# Fitting a nanobody to a DUF3471 protein

How can a nanobody grip a patch where aromatic and greasy side chains lie among polar ones? Burying the first kind tends to help, but burying the second without hydrogen-bond partners is costly. This is the problem posed by our target, a DUF3471 domain-containing protein from Spirosomataceae.

Target: MKALFLSALLMYTSAAVSPVSAHNTPNQASAFITADDKELQQYAGTYTFTENGTFQKLTITVEKGELYGQVDSNESYKLVKQSEPDSYKSTSTYGSVYTFTRDPNTKAVTGFRMKIMDYNLEGKKDKQ

Starting nanobody: EVQLVESGGGLVQAGGSLRLSCVASGILKNSEELAWYRQPPGNERDWVATILYKLTSYADSVKGRFTVSRDNAKNTLYLQMNSLEPEDTATYYCWDGDNDIWGQGTLVTVSS

Modelled complex:
């Protein structure tokens, strides 16, 4: 009957055509946000080092599914996920290791620890 | 092109002090990683101290006696060596880690 034929034809044409009406390209052309980017965005932002006299600011950004870290105004380096939770290793020469810290109740990222050379540094995420 | 020139070596008695300098000619690109190495007579070149940004690290044999520092306005890396021991006798080299450039070395001799 017409209903079964139309259902088959509509599913066939819907598979080929109707998803086009969704215009599934994100309408925010200035922001390339993927599923991986959304997951990484939880780390993004600025952080202030606990007073240590050495570094003041850590900036974390997300670009094309990768995490990047910049200490003060120095060069930005890609951060590579490590096996431990919330842990990332910088591609810089010394390969500093960041471990992000979270509020135990909300699970929101609230800070970080950084191991570099013989130093263990830490900081807090800035309020935004 | 960057060249590194060490100075300040010489003969000193045990317990004495010396300050080594390493002056960069040309444009240092504000190299973030600078280090001192030393080569005792007849031995391998050994790491002594590193300054990375503002962080410092030292070989165990020199901790508490040697201090690495830099003066960016003068494009100069320093090594303050105190409480010198005969085992500190070596040719001292500075190294620019960002450019992988070595100085020619300055000889330090510590007499007993």
């Amino acid at each position: 009957m017409k209903a079964l034929f139309l259902s088959a034809l509509l599913m066939y044409t819907s598979a080929a055509v109707s998803p086009v009406s969704a215009h599934n390209t994100p309408n925010q052309a200035s922001a390339f946000i993927t599923a991986d980017d959304k997951e990484l965005q939880q780390y993004a932002g600025t952080y202030t080092f606990t007073e240590n006299g050495t570094f003041q600011k850590l900036t974390i950004t997300v670009e094309k599914g990768e995490l990047y870290g910049q200490v003060d105004s120095n060069e930005s380096y890609k951060l590579v996920k490590q096996s431990e939770p919330d842990s990332y290793k910088s591609t810089s020469t010394y390969g500093s290791v960041y471990t992000f810290t979270r509020d135990p109740n909300t699970k929101a990222v609230t800070g970080f620890r950084m191991k570099i050379m013989d130093y263990n540094l830490e900081g807090k995420k800035d309020k935004q | 092109e960057v060249q590194l020139v060490e100075s300040g070596g010489g003969l000193v008695q045990a317990g004495g002090s010396l300050r080594l300098s390493c002056v960069a000619s040309g444009i240092l690109k504000n190299s973030e990683e600078l280090a001192w190495y030393r080569q005792p007579p007849g031995n391998e070149r050994d790491w002594v101290a590193t300054i990375l940004y503002k962080l410092t690290s030292y070989a165990d044999s020199v901790k508490g006696r040697f201090t690495v520092s830099r003066d960016n306005a003068k494009n100069t890396l320093y090594l303050q060596m105190n409480s010198l021991e005969p085992e500190d006798t070596a040719t001292y080299y500075c190294w620019d880690g960002d450019n992988d450039i070595w100085g020619q070395g300055t000889l330090v001799t510590v007499s007993s």

Every structure and outcome here is computed, and none is measured. Numbering runs sequentially along each chain, not by an antibody scheme. All swaps are in the binder, and each mutant is built from, and compared with, the best design so far.

## Y53D/L55T/T56V

In CDR2, Tyr53 rests on target Phe55 and Asn74, Leu55 on target Thr54, Phe55, Ile116, Met117 and Tyr119, and Thr56 makes a backbone hydrogen bond to target Tyr119. Are these swaps bad news for predicted binding?

Result: Yes, they are bad news. The mutant cannot be placed reliably. Lost hydrophobic surface is a plausible cause, though no single swap can be blamed.

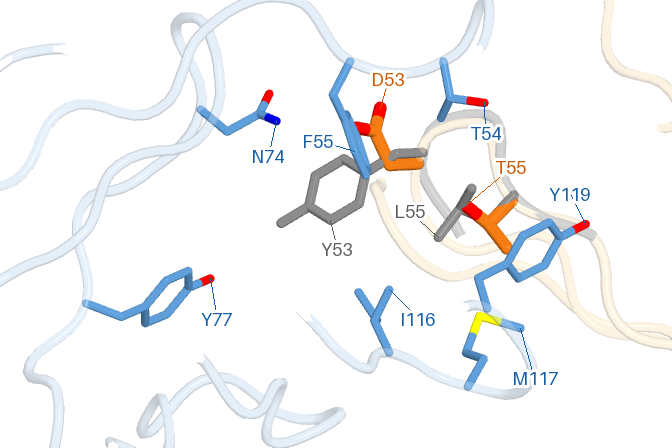
L55T and Y53D on the earlier pose near target Phe55, Asn74 and Tyr119, with old side chains gray, new ones orange and target residues blue. Only one of the repeated predictions is pictured each time, with dashes for its possible hydrogen bonds; some don't hold up in repeat predictions, and the text doesn't count them.

## E33Y/L52W/L55M

Glu33 in CDR1 touches target Tyr94, Leu52 meets target Tyr94, Ile116 and Met117, and Leu55 lies alongside. How does predicted affinity change?

Result: It falls, and the binding position becomes uncertain. All the replacements can pack hydrophobically, so their shapes may be the problem.

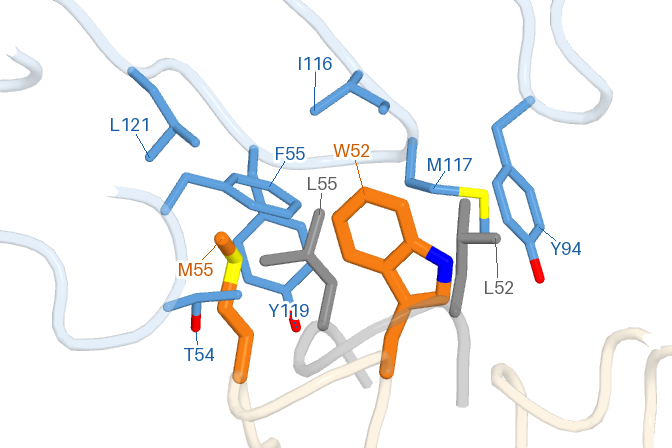
L55M and L52W near target Phe55, Tyr94 and Ile116.

## Y53T/L55K/S57N

Tyr53 and Leu55 both contact target Phe55, while Ser57 touches target Met117 and hydrogen-bonds to target Asp118. Do these swaps compromise predicted binding?

Result: Yes, it is compromised. No dependable pose emerges. Lysine may bring unwelcome charge to a greasy patch, but the other swaps could also matter.

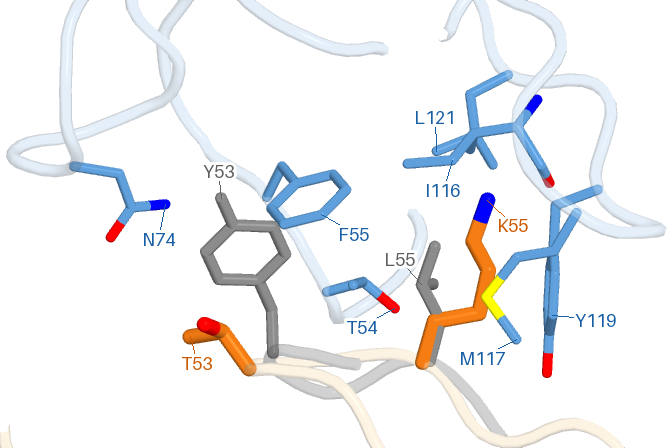
L55K and Y53T on the earlier pose near target Phe55, Asn74 and Ile116.

## L52S

Leu52 sits against target Tyr94, Ile116 and Met117. True or false: serine here would favor predicted binding.

Result: False; it would disfavor it. This swap alone leaves the pose uncertain, probably because serine is too small and polar to cover those side chains.

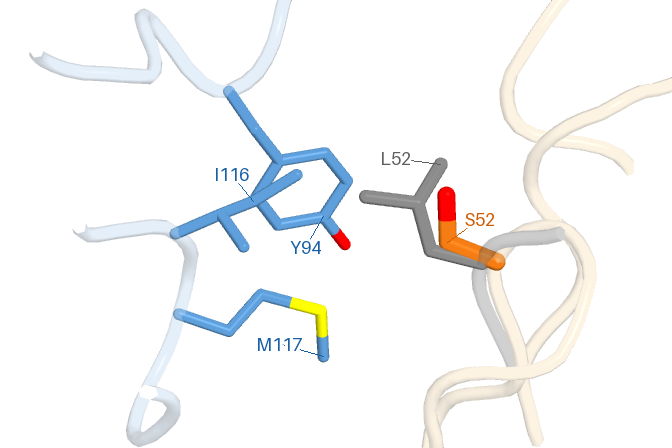
L52S on the earlier pose beside target Tyr94, Ile116 and Met117.

## E33H/L52Y/Y53S

Glu33 and Leu52 share target Tyr94, and Tyr53 covers target Phe55 and Asn74. Are these swaps expected to enhance or reduce affinity?

Result: Neither; expected affinity is about the same, and the starting design stays. His33 and Asp98 hydrogen-bond to target Thr93, Tyr52 to target Ser92, and Ser53 to target Asn74. The new bonds may only repay the cost of shedding water, or gains and losses may cancel.

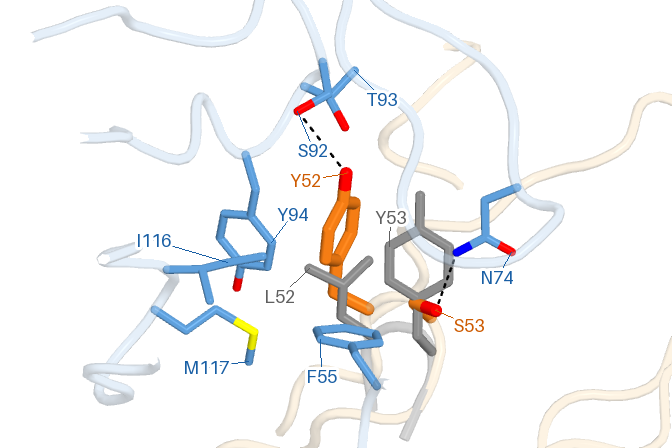
L52Y and Y53S near target Asn74, Ser92 and Tyr94.

## L52Y

Leu52, against target Tyr94, Ile116 and Met117, now becomes tyrosine on its own. Is that bad news for predicted binding?

Result: No, it is very good news, and L52Y is carried forward. The ring keeps leucine's partners and adds target Thr93, suggesting that it fills the space better. The pose shifts: Tyr53 leaves target Phe55 and hydrogen-bonds to target Tyr77, while Leu55 leaves target Thr54. The previous mutant's other swaps evidently masked this gain.

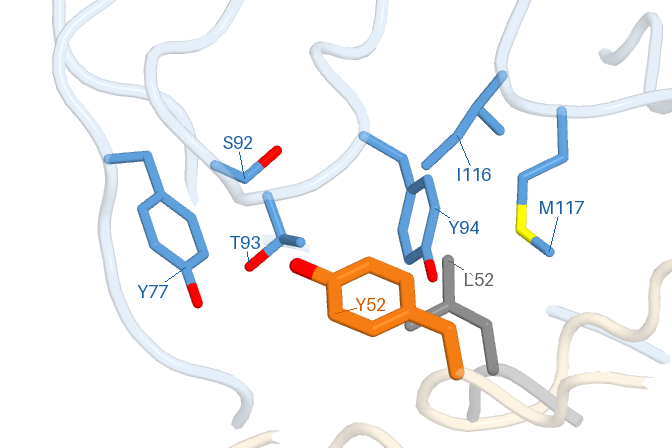
L52Y beside target Thr93, Tyr94, Ile116 and Met117.

## G97Q

Gly97 in CDR3 has no lasting contact with the target. What does glutamine do to predicted affinity?

Result: It falls sharply. Gln97 only grazes target Met1, but the pose shifts, undoing the Tyr52 contact with target Thr93 and the Tyr53 bond to target Tyr77. The loop may need glycine's flexibility or small size.

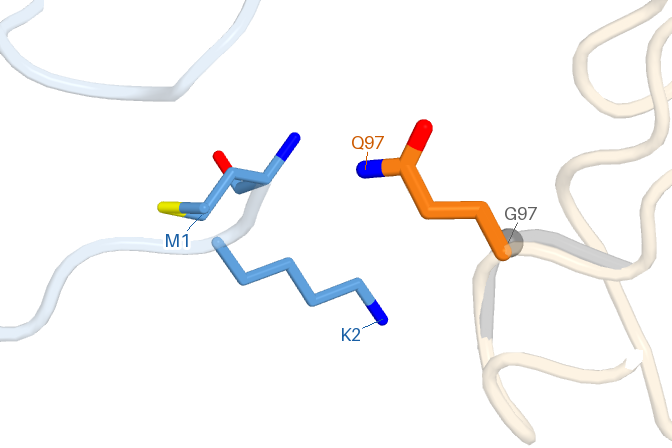
G97Q near target Met1 and Lys2, with the old binder laid onto the new pose.

## T50M/Y52V/Y53F

In CDR2, Thr50 brushes target Tyr94 and Met117, Tyr52 covers target Thr93, Tyr94, Ile116 and Met117, and Tyr53 touches target Asn74 and bonds to target Tyr77. Do these swaps compromise predicted binding?

Result: Yes, they weaken it. In a shifted pose, Met50 meets target Met117 and Phe53 reaches target Phe55 and Tyr94. However, Val52 misses target Thr93 and Ile116, Phe53 has no hydroxyl to offer, and Glu33 bonds to target Thr93 instead of Tyr94. The losses apparently outweigh the gains.

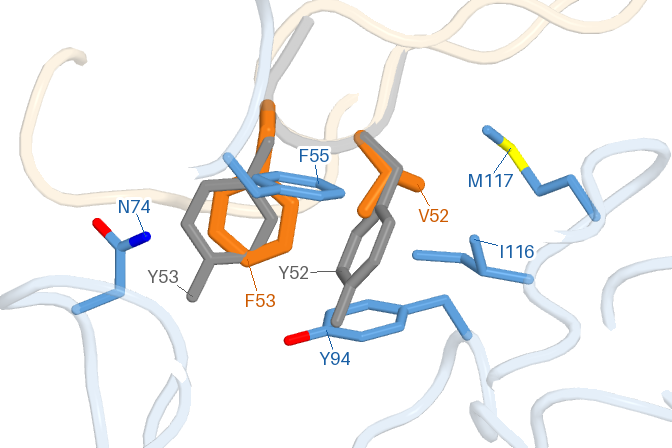
Y52V and Y53F near target Phe55, Tyr94 and Ile116, with the old binder laid onto the new pose.

## E32N/S57L/N99A

Glu32 in CDR1 and Asn99 in CDR3 make no steady target contact, and Ser57 now only skims target Met117 and Asp118. True or false: these swaps would favor predicted binding.

Result: True, and all three are carried forward. Leu57 nestles against target Tyr94, Ile116, Met117 and Tyr119, while Asn32 and Ala99 still have no steady partners. Hydrophobic burial of Leu57 is an attractive explanation, but the swaps came together and the binder adopts a different pose, with new partners for several residues.

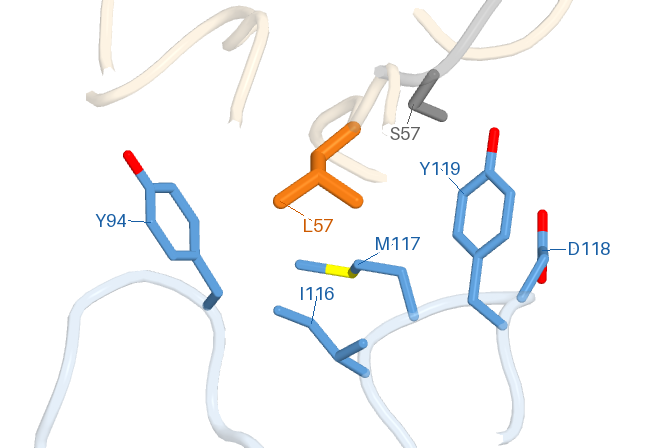
S57L among target Tyr94, Ile116, Met117 and Tyr119.

## E33D

Glu33 touches and hydrogen-bonds to target Tyr94. Is the shorter aspartate expected to enhance or reduce affinity?

Result: It is expected to reduce it greatly. Asp33 keeps both interactions, but framework Trp47 loses target Thr93 and Tyr53 loses target Thr54. Holding the bond with a shorter arm may pull the rest out of line.

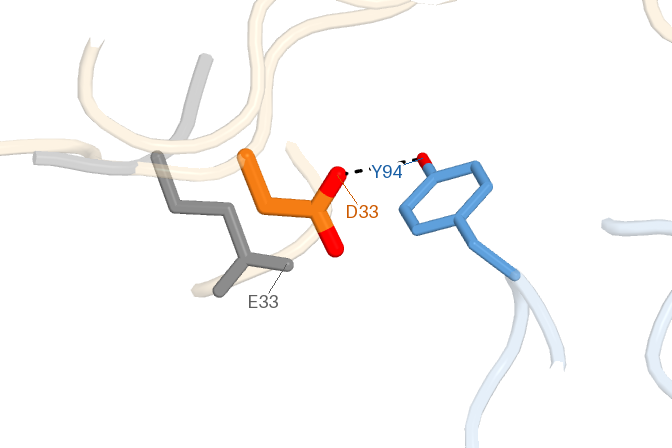
E33D beside target Tyr94.

## Y52G/L55G/D98S

Tyr52 now lies against target Phe55, Tyr94 and Ile116 and bonds to target Asn74. Leu55 touches target Phe55 and Tyr119, and Asp98 in CDR3 grazes target Asn74. Are these swaps bad news for predicted binding?

Result: Yes, very bad news. No convincing pose remains. The glycines probably both strip away packing and loosen CDR2.

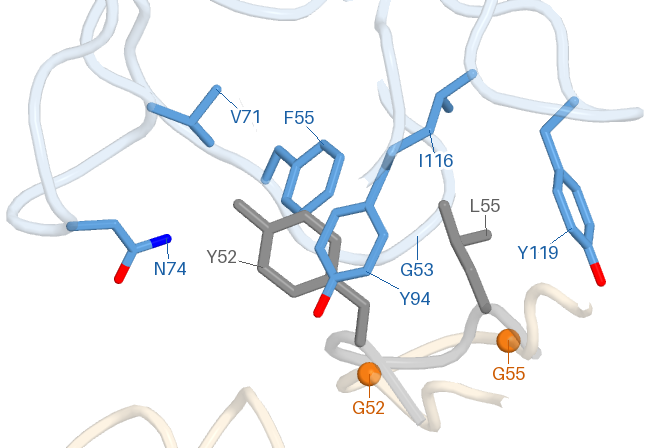
Y52G and L55G on the earlier pose near target Phe55, Tyr94 and Tyr119.

## E33F/Y53K/T56S

Glu33 bonds to target Tyr94, and Thr56 to target Tyr119. Tyr53 rests on target Thr54, Phe55 and Asp72, bonding to the last. How does predicted affinity change?

Result: It drops steeply, and the mutant has no reliable placement. Phenylalanine cannot make glutamate's hydrogen bond and lysine lacks tyrosine's flat face, so either could contribute.

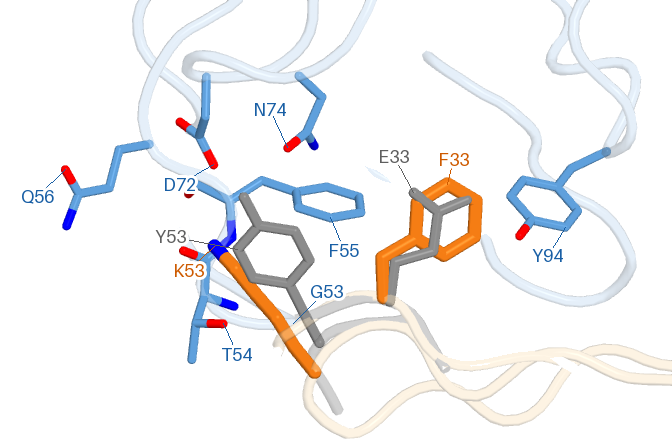
Y53K and E33F on the earlier pose near target Phe55, Asp72 and Tyr94.

## Y53M

Tyr53 spans target Thr54, Phe55 and Asp72. Does methionine compromise predicted binding?

Result: Yes, severely. Met53 retains only target Phe55. In this pose, the position seems to need both a ring for packing and a hydroxyl for target Asp72.

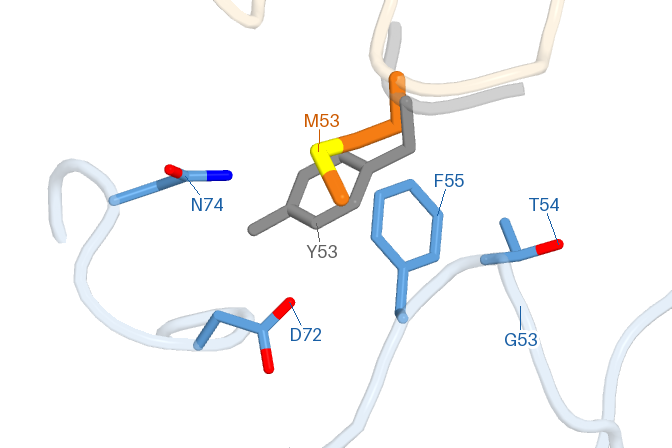
Y53M near target Thr54, Phe55 and Asp72.

## E33D/L57Y/G97N

Glu33 bonds to target Tyr94, Leu57 sits among target Tyr94, Ile116, Met117 and Tyr119, and Gly97 has no steady partner. True or false: these swaps would favor predicted binding.

Result: False; they would strongly disfavor it. Asp33 keeps its bond, Asn97 brushes target Thr93, and Tyr57 touches only target Met117 and Asp118. As the pose shifts, Trp47 loses target Thr93 and Tyr94, and Thr50 loses its bond to that tyrosine. Tyr57 may be too bulky, but E33D alone was already very costly.

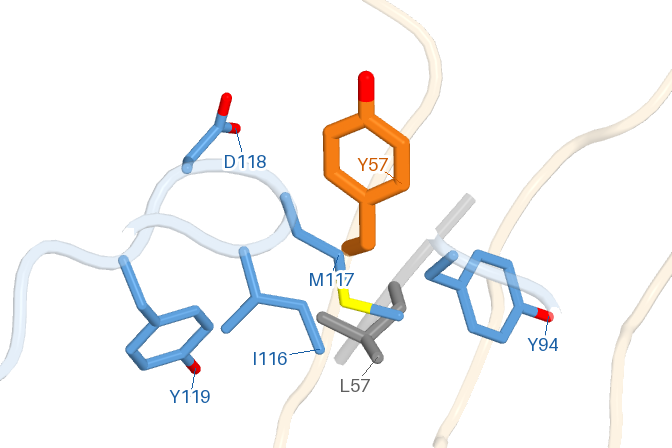
L57Y near target Tyr94, Met117 and Asp118.

## D100K

Asp100 in CDR3 makes no regular contact with the target. Is reversing its charge expected to enhance or reduce affinity?

Result: Neither, so the swap is not kept. Lys100 forms a salt bridge with target Glu75, but such a pair may gain little over contact with water.

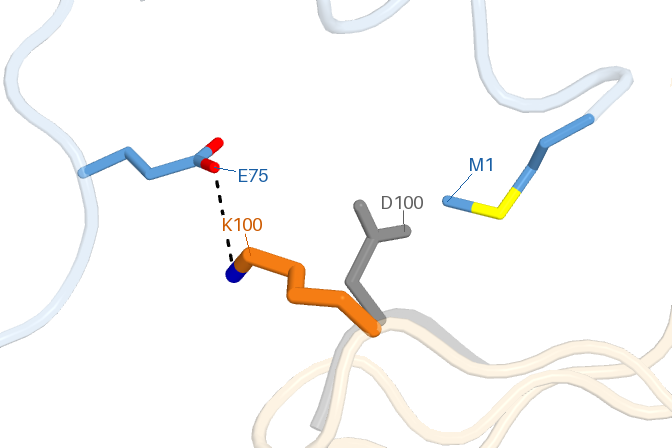
D100K near target Glu75, with the old binder laid onto the new pose.

## L57I

Leu57 contacts target Tyr94, Ile116, Met117 and Tyr119. Is its isomer isoleucine bad news for predicted binding?

Result: Yes, very bad news. Ile57 loses target Ile116 while keeping the others. Branching nearer the backbone probably spoils the fit, even with size and greasiness unchanged.

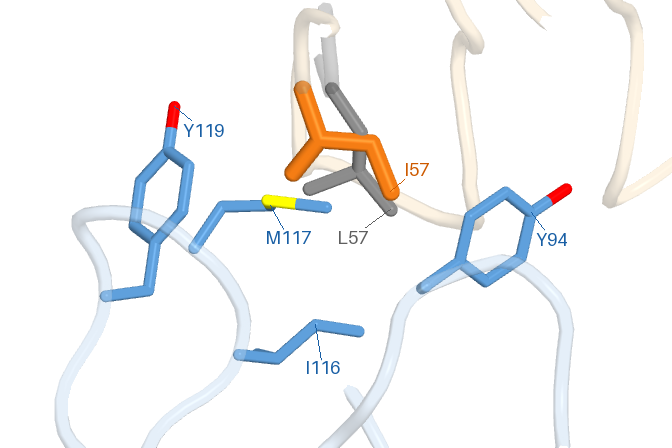
L57I among target Tyr94, Ile116, Met117 and Tyr119.

## E33I/T50V/Y58L

Glu33 and Thr50 both touch and hydrogen-bond to target Tyr94, while Tyr58, at the end of CDR2, grazes target Met117. How does predicted affinity change?

Result: It falls sharply, with no trustworthy pose. Neither Ile33 nor Val50 has a side chain that can hydrogen-bond, a likely cause, though Y58L may contribute.

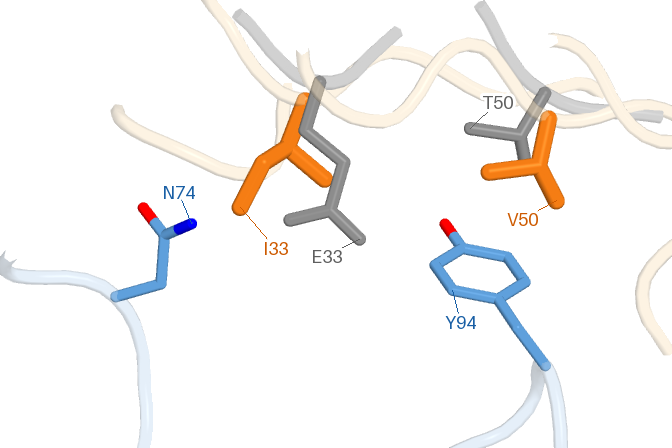
E33I and T50V on the earlier pose near target Asn74 and Tyr94.

## What this target wants

The best design overall carries E32N/L52Y/S57L/N99A. It is predicted to bind far better than the start, with a confidently modelled interface.

Final nanobody: EVQLVESGGGLVQAGGSLRLSCVASGILKNSNELAWYRQPPGNERDWVATIYYKLTLYADSVKGRFTVSRDNAKNTLYLQMNSLEPEDTATYYCWDGDADIWGQGTLVTVSS

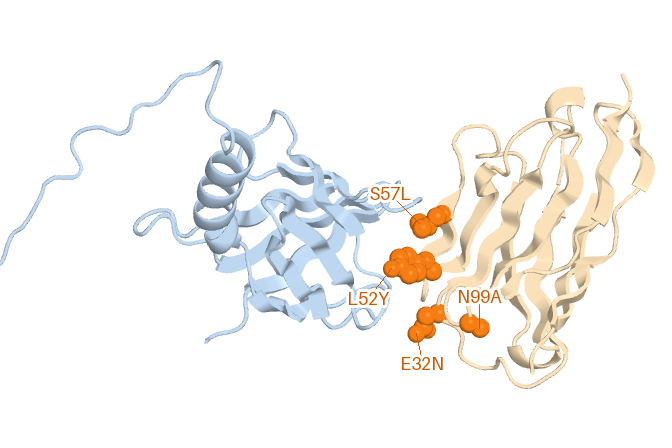
The whole final complex, with the target pale blue, the binder pale orange and side chains that differ from the start as orange spheres.

The predictions favor a closely fitted CDR2 over target Phe55, Tyr94, Ile116, Met117 and Tyr119. Binder positions 52 and 53 do best with tyrosine, whose ring packs while hydrogen bonds reach target Asn74 and Asp72, respectively. Position 57 favors leucine, even over isoleucine. Leu55 also packs here, though it was only ever changed alongside other residues.

Around this core, the predictions favor keeping Glu33, at its full length, and Thr50 as hydrogen-bond partners for target Tyr94. Thr56 bonds to target Tyr119. From the framework, Trp47 lies on target Thr93, Tyr94 and Met117, and Lys63 pairs with target Asp118.

The predictions argue against shrinking position 52, removing the ring and hydroxyl at 53, or enlarging Gly97. Extra hydrogen bonds or a salt bridge do not guarantee a predicted gain, and even conservative swaps can be costly where the fit is close.